# Reading an antibody interface with an HTH Mu-type domain

A tryptophan, with its broad aromatic ring, marks a helical site on the target, an HTH Mu-type domain-containing protein from Pseudomonadota. The site also includes charged side chains and a methionine-bearing loop. The binder is an antibody Fv. All structures and binding outcomes described here come from computation, not measurement.

Target sequence: MPAPVREALAQRELTAAYESRPDYQRNDYLGWIAAAKLEVTRAKRLAQMLDELARGDVYMNMIWRRRVPVR

Starting binder: VH: QVQLQESGPGLVKPSQTLSLTCSFSGFSSFNELLGVGWIRQPSGKGLEWLAHIDEDDEKIYNPSLKSRLTISKDTSKNQVSLKITSVTAADTAVYFCAHVIPFRGRFGYWGQGTLVTVSS VL: DIQMTQSTSSLSASVGDRVTITCRASQSISKYLNWYQQKPGKAVKLLIYYASYLYSGVPSRFSGSGSGTDYTLTISSLQQEDFATYFCQQGYGTPVTFGQGTKLEIK

Predicted structure:
């Protein structure tokens, strides 16, 4: 995980939210952010990941829900 | 209520430019991050991806058609346009626009399609 | 280009049947495989993304599986509204490519 992404998660207190996502979602977020050609695009993708984690029920602009209640 | 709708000329003569418009509404809780793609289907045949413009306005074209394709987005009108130059009978198809789900070419909501016939 | 092959172009079945549709990629696509349903005169619907995950609003009788080059779509108990054409599609490489479709017809 790139240091800027790790630091942004910690600053927003979203590290646990990220780690709780299924493996494919975590890998897709990192791959998507890393694939950006421009720094402004990378920052927008990082911000979108953080907002989706904060909301909790969105993945890549799709409604997504856990099967079981949160503990 | 996500909706996409294609509009096009119906009939185009060979060698002319085909212009298509996708109008979209009702998208996503993150209204600023919208990708739209174009897929076509000749009668009785499979689907062929043409191009998409992603959520960051980056344009990606099918390499086999890239020299003939232009995709553009007008966010003020909620429209994405596709132009195909120098059309032939091989460009006769139903043309679909679809919402591009971020990362790895995935298509969520689609329009109903519009038929374009290339005939002299 | 990554070629997607659906070896069966047409399949006949009855309501209540278990149906399996197969898709093969010309190279490994690391589960970046999507399934779509098409009915005449209607918008195409995304069913399954990333080989096995249901898109929002898709009935649980649909499931997907596979890895590497070999993927399947399964309908556990066929319903009247499931008679349609089904396409697989890879999102791993550029260009994005589709299988030629498998038409599911009433027996």
């Amino acid at each position: 995980m790139p240091a800027p992404v790790r630091e942004a998660l910690a600053q927003r207190e979203l590290t646990a939210a990220y780690e709780s996502r299924p493996d494919y979602q975590r890998n897709d977020y990192l791959g998507w952010i890393a694939a950006a050609k421009l720094e402004v695009t990378r920052a927008k993708r990082l911000a979108q990941m953080l907002d989706e984690l904060a909301r909790g029920d969105v993945y890549m602009n799709m409604i997504w829900r856990r099967r079981v209640p949160v503990r | 209520q996500v909706q996409l709708q294609e509009s096009g000329p119906g009939l185009v003569k060979p060698s002319q430019t085909l212009s298509l418009t996708c109008s979209f509404s009702g998208f996503s809780s993150f209204n600023e991050l919208l990708g739209v793609g174009w897929i076509r289907q000749p009668s009785g045949k499979g689907l062929e991806w043409l191009a998409h413009i992603d959520e960051d306005d980056e344009k990606i074209y099918n390499p086999s058609l890239k020299s003939r394709l232009t995709i553009s987005k007008d966010t003020s009108k909620n429209q994405v346009s596709l132009k195909i130059t120098s059309v032939t009978a091989a460009d006769t198809a139903v043309y679909f626009c679809a919402h591009v789900i971020p990362f790895r070419g995935r298509f969520g909501y689609w329009g109903q399609g519009t038929l374009v016939t290339v005939s002299s | 280009d990554i070629q997607m092959t659906q070896s069966t172009s047409s399949l006949s079945a009855s309501v209540g049947d278990r149906v399996t549709i197969t898709c093969r990629a010309s190279q490994s696509i690391s589960k970046y495989l999507n399934w779509y349903q098409q009915k005449p005169g209607k918008a195409v619907k995304l069913l399954i993304y990333y080989a096995s995950y249901l898109y929002s609003g898709v009935p649980s009788r649909f499931s997907g599986s596979g890895s590497g080059t070999d993927y399947t779509l399964t309908i556990s108990s066929l319903q009247q509204e499931d008679f349609a054409t089904y396409f697989c599609q890879q999102g791993y490489g550029t260009p994005v490519t589709f299988g030629q479709g498998t038409k599911l017809e009433i027996k």

Numbering runs sequentially along each chain, following no antibody scheme, and the target's tryptophan is W32. Each mutant is made from, and compared with, the parent, meaning the best design so far.

## Heavy-chain CDR-H2 and CDR-H3

Could heavy-chain E55D, in CDR-H2, cost the binder some of its predicted grip? No, the modelled grip stays much as before, and the parent is retained. The glutamate only grazes target W32, K44 and R45, whereas the shorter aspartate forms a salt bridge with R45. Light-chain Y49 loses its packing against target Y59 and M62, which may offset that gain.

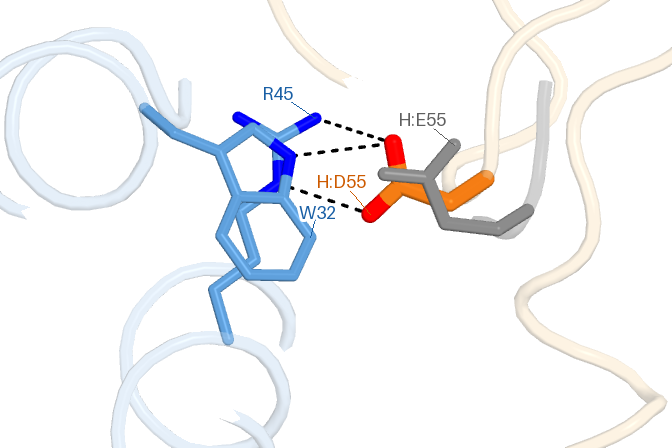
Heavy-chain E55D beside target W32 and R45, with the old side chain gray, the new one orange and target residues blue. Dashes in these pictures mark polar contacts in a single prediction; the text follows the consensus of the predictions, so the two can differ.

Can you tell whether heavy-chain R106M, in CDR-H3, damages the interface? Predicted binding likely holds, so the parent stays. A hydrogen bond to target Y59 gives way to hydrophobic packing on target M62. Contacts appear elsewhere with target N61 and K37, but heavy-chain F103 leaves target D28 and W32, suggesting an even trade.

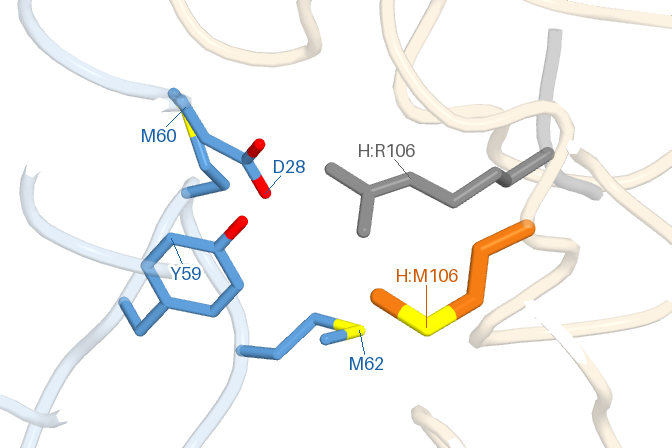
Heavy-chain R106M with target D28, Y59, M60 and M62.

What would you expect from heavy-chain R106E? Expect weaker predicted binding, and the mutation is dropped. The mutant cannot be placed reliably on the target, so no contacts explain the result. Since neutral methionine is tolerated, the trouble may be the new negative charge near target D28.

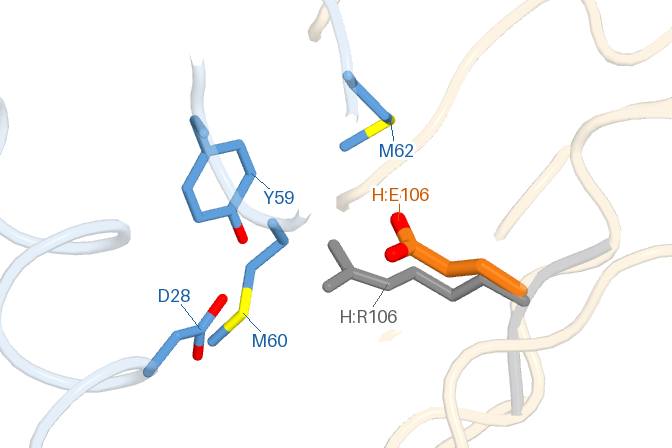
Heavy-chain R106E laid onto the parent's pose, with target D28, Y59, M60 and M62.

## CDR-H1 and the other heavy-chain loops

Could heavy-chain L33T and E55Y together loosen the modelled grip? No, it is predicted to stay about the same, and neither is kept. In CDR-H1, leucine only brushes target K44, while threonine rests against target Q48 and hydrogen-bonds to N61. The tyrosine lies against target W32 and R45. Heavy-chain E58 gains a salt bridge to target K37, but heavy-chain D54 loses its bridge to R45, so the changes may cancel.

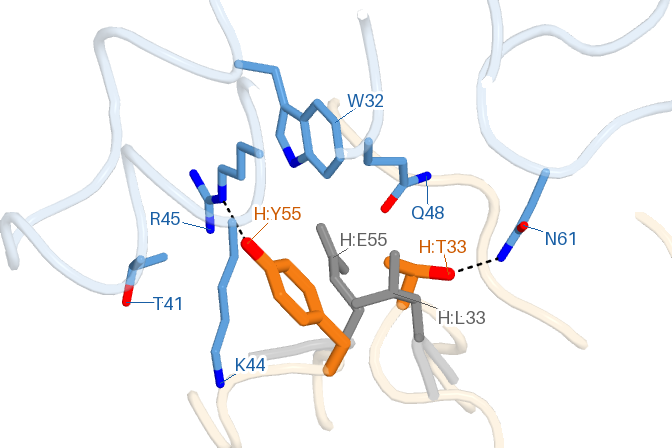
Heavy-chain L33T and E55Y with target W32, T41, K44, R45, Q48 and N61.

Would you say heavy-chain S29E, in CDR-H1, harms the interface? No, computed binding likely holds, and serine stays. Neither side chain keeps a steady hold on the target. Neighbouring heavy-chain F30 gains packing against target R55, without evident benefit.

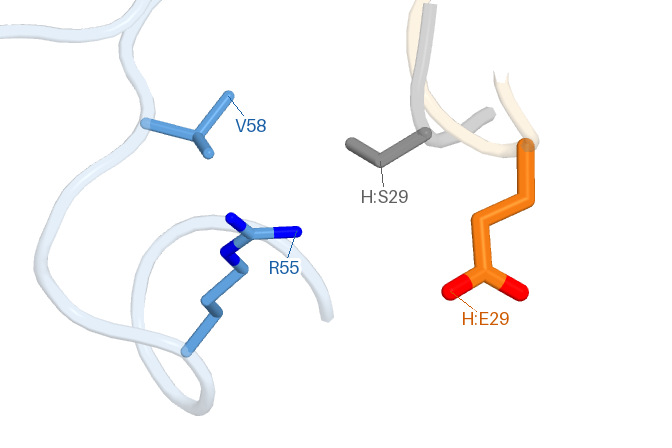
Heavy-chain S29E with target R55 and V58.

What would you expect if heavy-chain S29W were applied instead? Expect roughly unchanged binding in the model, leaving the parent in place. Even this large ring finds no lasting partner. Heavy-chain E58 gains packing and a salt bridge with target K37, apparently too little to matter.

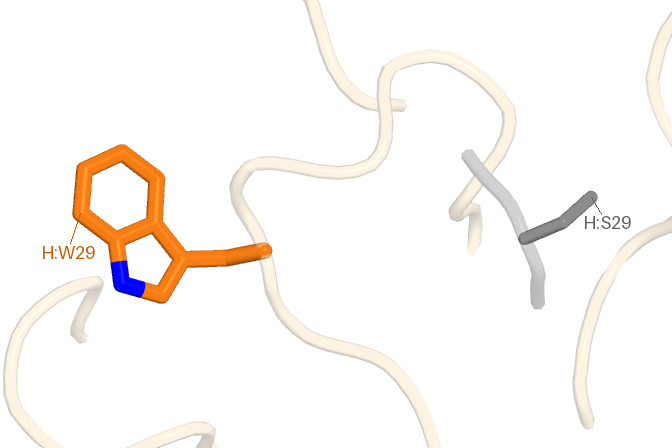
Heavy-chain S29W, with the parent laid onto the mutant's pose.

Could heavy-chain I101W, in CDR-H3, cost some predicted grip? No, the computed grip is much the same, and isoleucine remains. Both side chains nestle against target M60 and M62, and tryptophan adds a hydrogen bond to the M60 backbone. Light-chain Y49 loses contact with target Y59 and M62, perhaps the price of accommodating the ring.

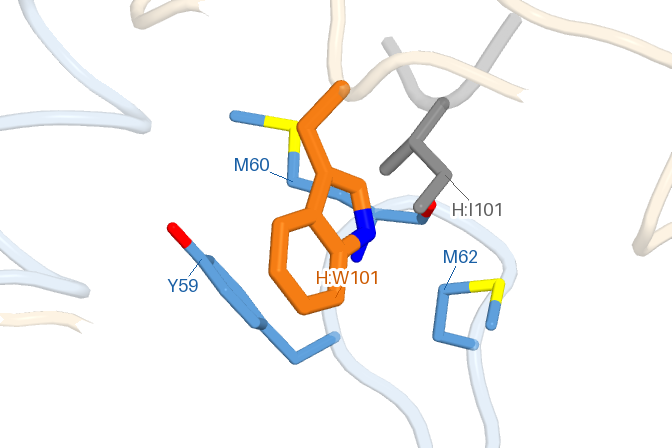
Heavy-chain I101W with target Y59, M60 and M62.

Can you tell whether heavy-chain S29M with L33F damages the interface? Binding is predicted to hold, and neither mutation is carried forward. Methionine is as disengaged as the serine was, and phenylalanine gives up leucine's faint touch on target K44. The backbone of heavy-chain E32 gains a hydrogen bond to target N61, but the added hydrophobic bulk finds no steady contact.

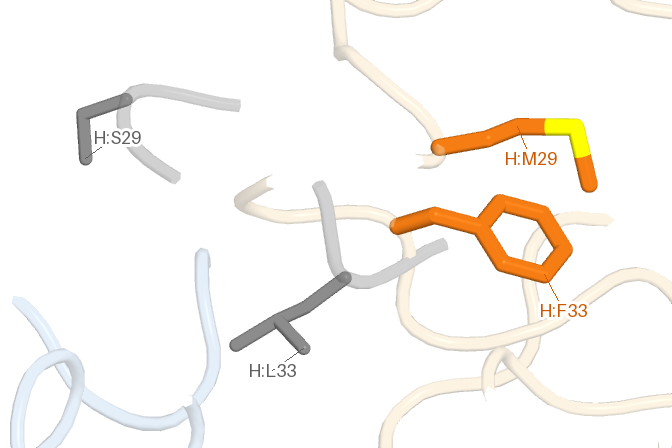
Heavy-chain S29M and L33F, with the parent laid onto the mutant's pose.

What should follow from heavy-chain S28K, also in CDR-H1? Expect little change in predicted binding, so the starting design is still the parent. Neither serine nor lysine engages the target consistently, which probably leaves the added charge with little to do.

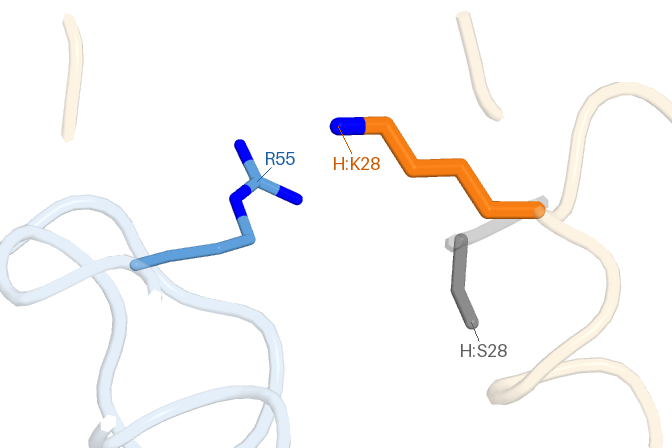
Heavy-chain S28K near target R55, with the parent laid onto the mutant's pose.

## Around the target's helices

Could heavy-chain F103P, in CDR-H3, weaken the modelled grip? No, the predicted grip tightens, and this mutant becomes the parent. Phenylalanine lies against target D28, G31 and W32, and proline keeps D28 and W32. The contacts alone do not explain the gain. Proline restricts the backbone and, following heavy-chain P102, may hold the loop in a shape that suits the helix.

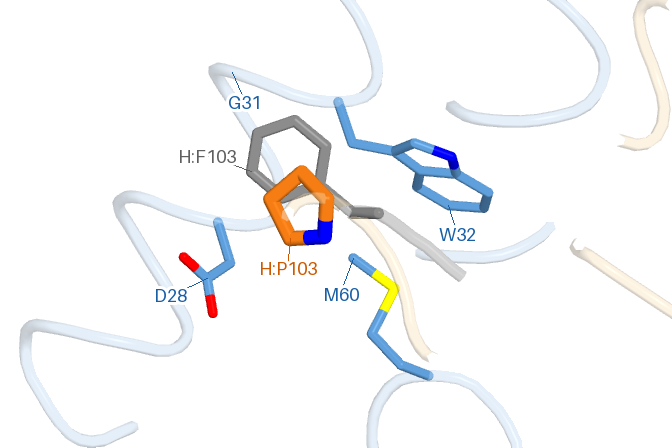
Heavy-chain F103P with target D28, G31, W32 and M60.

Would you say heavy-chain E32S with E58D harms the interface? No, modelled binding likely holds, and the pair is set aside. In CDR-H2, aspartate preserves glutamate's packing and salt bridge with target K37. In CDR-H1, serine loses the backbone hydrogen bond to target N61 and only skims K44. The binder shifts, gaining packing on target L38 and M60 while losing some on W32 and K44.

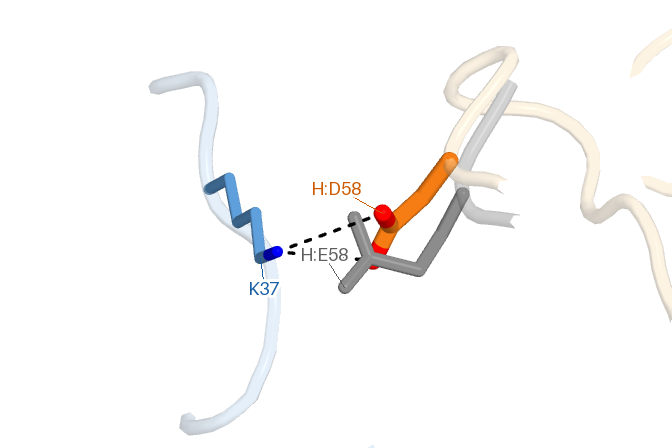
Heavy-chain E58D with target K37.

What would you expect if heavy-chain E55D were applied to this parent? Expect stronger predicted binding, and the mutation is kept. Here glutamate packs against target K44 and forms salt bridges with K44 and R45. Aspartate retains only the R45 bridge, but adjacent heavy-chain D56 gains packing on target A36 and K37. The shorter acid may let the loop sit closer. The same mutation is neutral in the starting design, so its value appears to depend on F103P.

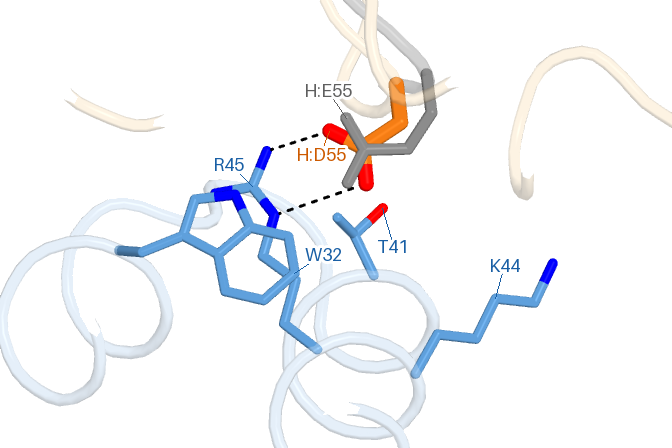
Heavy-chain E55D with target W32, T41, K44 and R45.

## The base of CDR-H3 and light-chain CDR-L1

Could heavy-chain G108E cost the binder some predicted grip? Yes, the modelled grip loosens, so glycine stays. Glycine has no stable target contact, and glutamate scarcely reaches target M62. The binder moves, bringing heavy-chain L34 onto target M60 and N61 while heavy-chain R106 and light-chain Y49 lose their packing on target Y59. A larger, charged residue may fit poorly beside this hydrophobic patch.

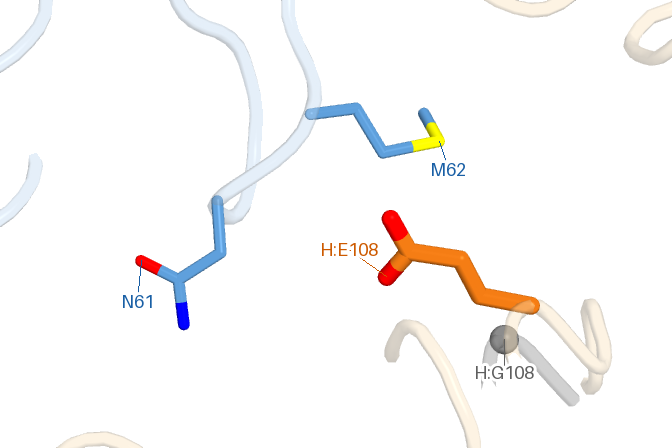
Heavy-chain G108E with target N61 and M62.

Can you tell whether light-chain Y32R, in CDR-L1, damages the interface? It likely benefits predicted binding, and it joins the parent. Tyrosine's hydrogen bond to target D28 becomes a salt bridge. Arginine offers that carboxylate both hydrogen-bond donors and an opposite charge, a plausible source of the gain.

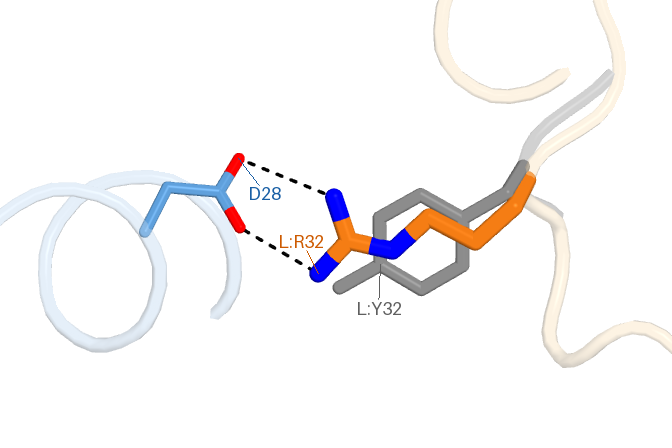
Light-chain Y32R with target D28.

## CDR-H2 and the target's basic patch

What would you expect from heavy-chain D56L? Expect much weaker predicted binding, and the mutation is discarded. Aspartate fits against target A36, K37 and T41, hydrogen-bonding to T41 and the backbone of K37 and L38. Leucine touches target T41 and R45, but its side chain cannot make those bonds. The binder shifts, and new packing on target Q48, M60 and N61 apparently cannot replace the polar anchor.

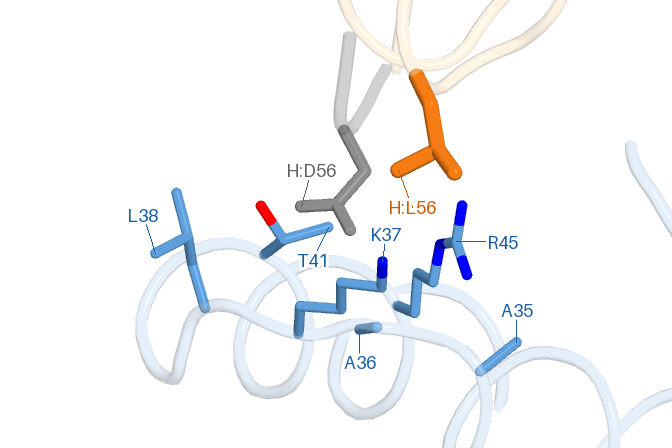
Heavy-chain D56L with target A35, A36, K37, L38, T41 and R45.

Could heavy-chain D55Y loosen the computed grip? Yes, the predicted loss is large, and aspartate stays. The salt bridge to target R45 disappears, and tyrosine makes only glancing contact with target T41 and K44. Tyrosine is tolerated here in the starting design alongside heavy-chain L33T, but there it replaces a scarcely engaged glutamate. The present parent seems to depend on its acid.

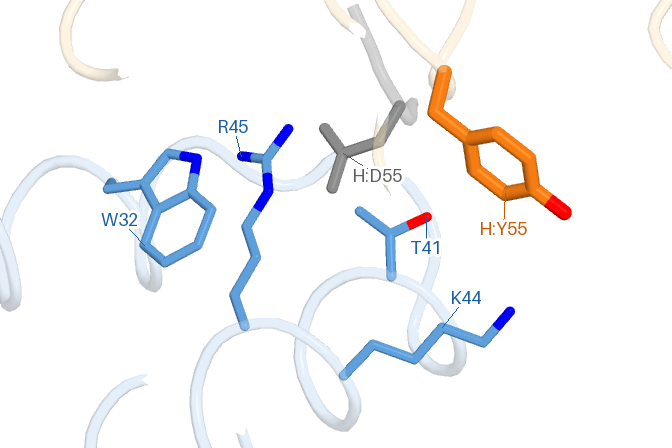
Heavy-chain D55Y with target W32, T41, K44 and R45.

## Heavy-chain CDR-H1 and light-chain CDR-L2

Would you say heavy-chain F30Q with light-chain Y55I harms the interface? No, computed binding likely improves, and both are kept. Glutamine gives up phenylalanine's packing on target R55. Isoleucine maintains tyrosine's contact with target M62 and adds a hydrogen bond from its backbone to target R67. As the binder repositions, heavy-chain F27 meets target N61, heavy-chain E32 forms a salt bridge with target K44, and heavy-chain H99 hydrogen-bonds to the target's M60 backbone. Light-chain R32 loses its bridge to target D28, and heavy-chain D56 lets go of target A36 and L38. Neither mutation is tested alone, so the credit cannot be divided.

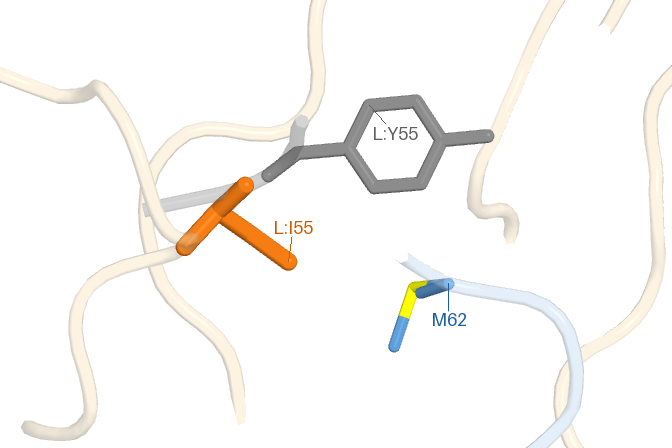
Light-chain Y55I with target M62.

What would you expect if heavy-chain N31Q were applied in CDR-H1? Expect far weaker predicted binding, so asparagine stays. Neither amide has a steady target contact. Light-chain S56 trades a hydrogen bond to the target's R65 backbone for packing on target W64, which hardly explains so large a loss. An effect on loop shape is possible.

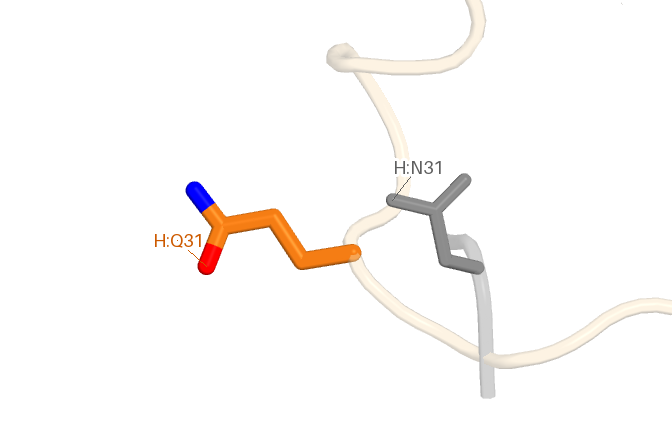
Heavy-chain N31Q, with the parent laid onto the mutant's pose.

## The whole interface

The best design carries heavy-chain F30Q, E55D and F103P with light-chain Y32R and Y55I. It is predicted to bind far better than the starting design, and its interface is modelled with confidence.

Final binder: VH: QVQLQESGPGLVKPSQTLSLTCSFSGFSSQNELLGVGWIRQPSGKGLEWLAHIDDDDEKIYNPSLKSRLTISKDTSKNQVSLKITSVTAADTAVYFCAHVIPPRGRFGYWGQGTLVTVSS VL: DIQMTQSTSSLSASVGDRVTITCRASQSISKRLNWYQQKPGKAVKLLIYYASYLISGVPSRFSGSGSGTDYTLTISSLQQEDFATYFCQQGYGTPVTFGQGTKLEIK

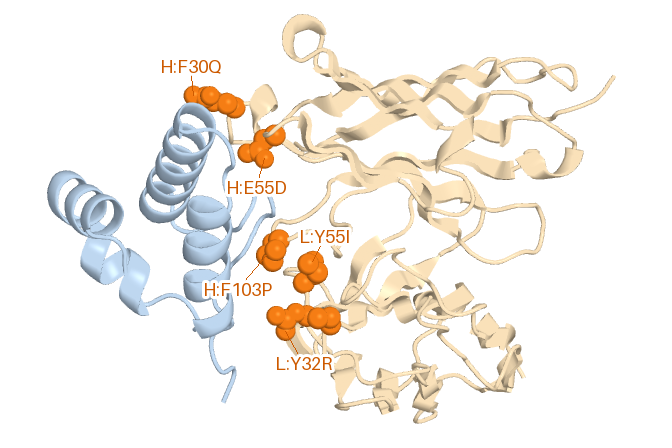
The final complex, with the target pale blue, the binder pale orange and side chains that differ from the start as orange spheres.

The predictions favor acids facing the target's basic patch: heavy-chain D54 and D55 at R45, heavy-chain E58 at K37, and heavy-chain E32 at K44. Heavy-chain position 56 appears to need a short hydrogen-bond acceptor, such as aspartate, for target T41 and the K37 backbone.

Around target W32 and D28, they favor compact heavy-chain P102 and P103, with heavy-chain R106 pairing with D28. Light-chain R32 is favored when introduced, although its salt bridge does not persist. Target M60 and M62 suit hydrophobic partners, with heavy-chain I101 on both and light-chain I55 on M62, while light-chain Y49, Y50 and Y53 surround target Y24.

The predictions argue against glutamate at heavy-chain 106 or 108, against replacing the engaged heavy-chain D55 with tyrosine or D56 with leucine, and against lengthening heavy-chain N31 to glutamine. Extra bulk or charge at heavy-chain 28 and 29 brings no predicted gain.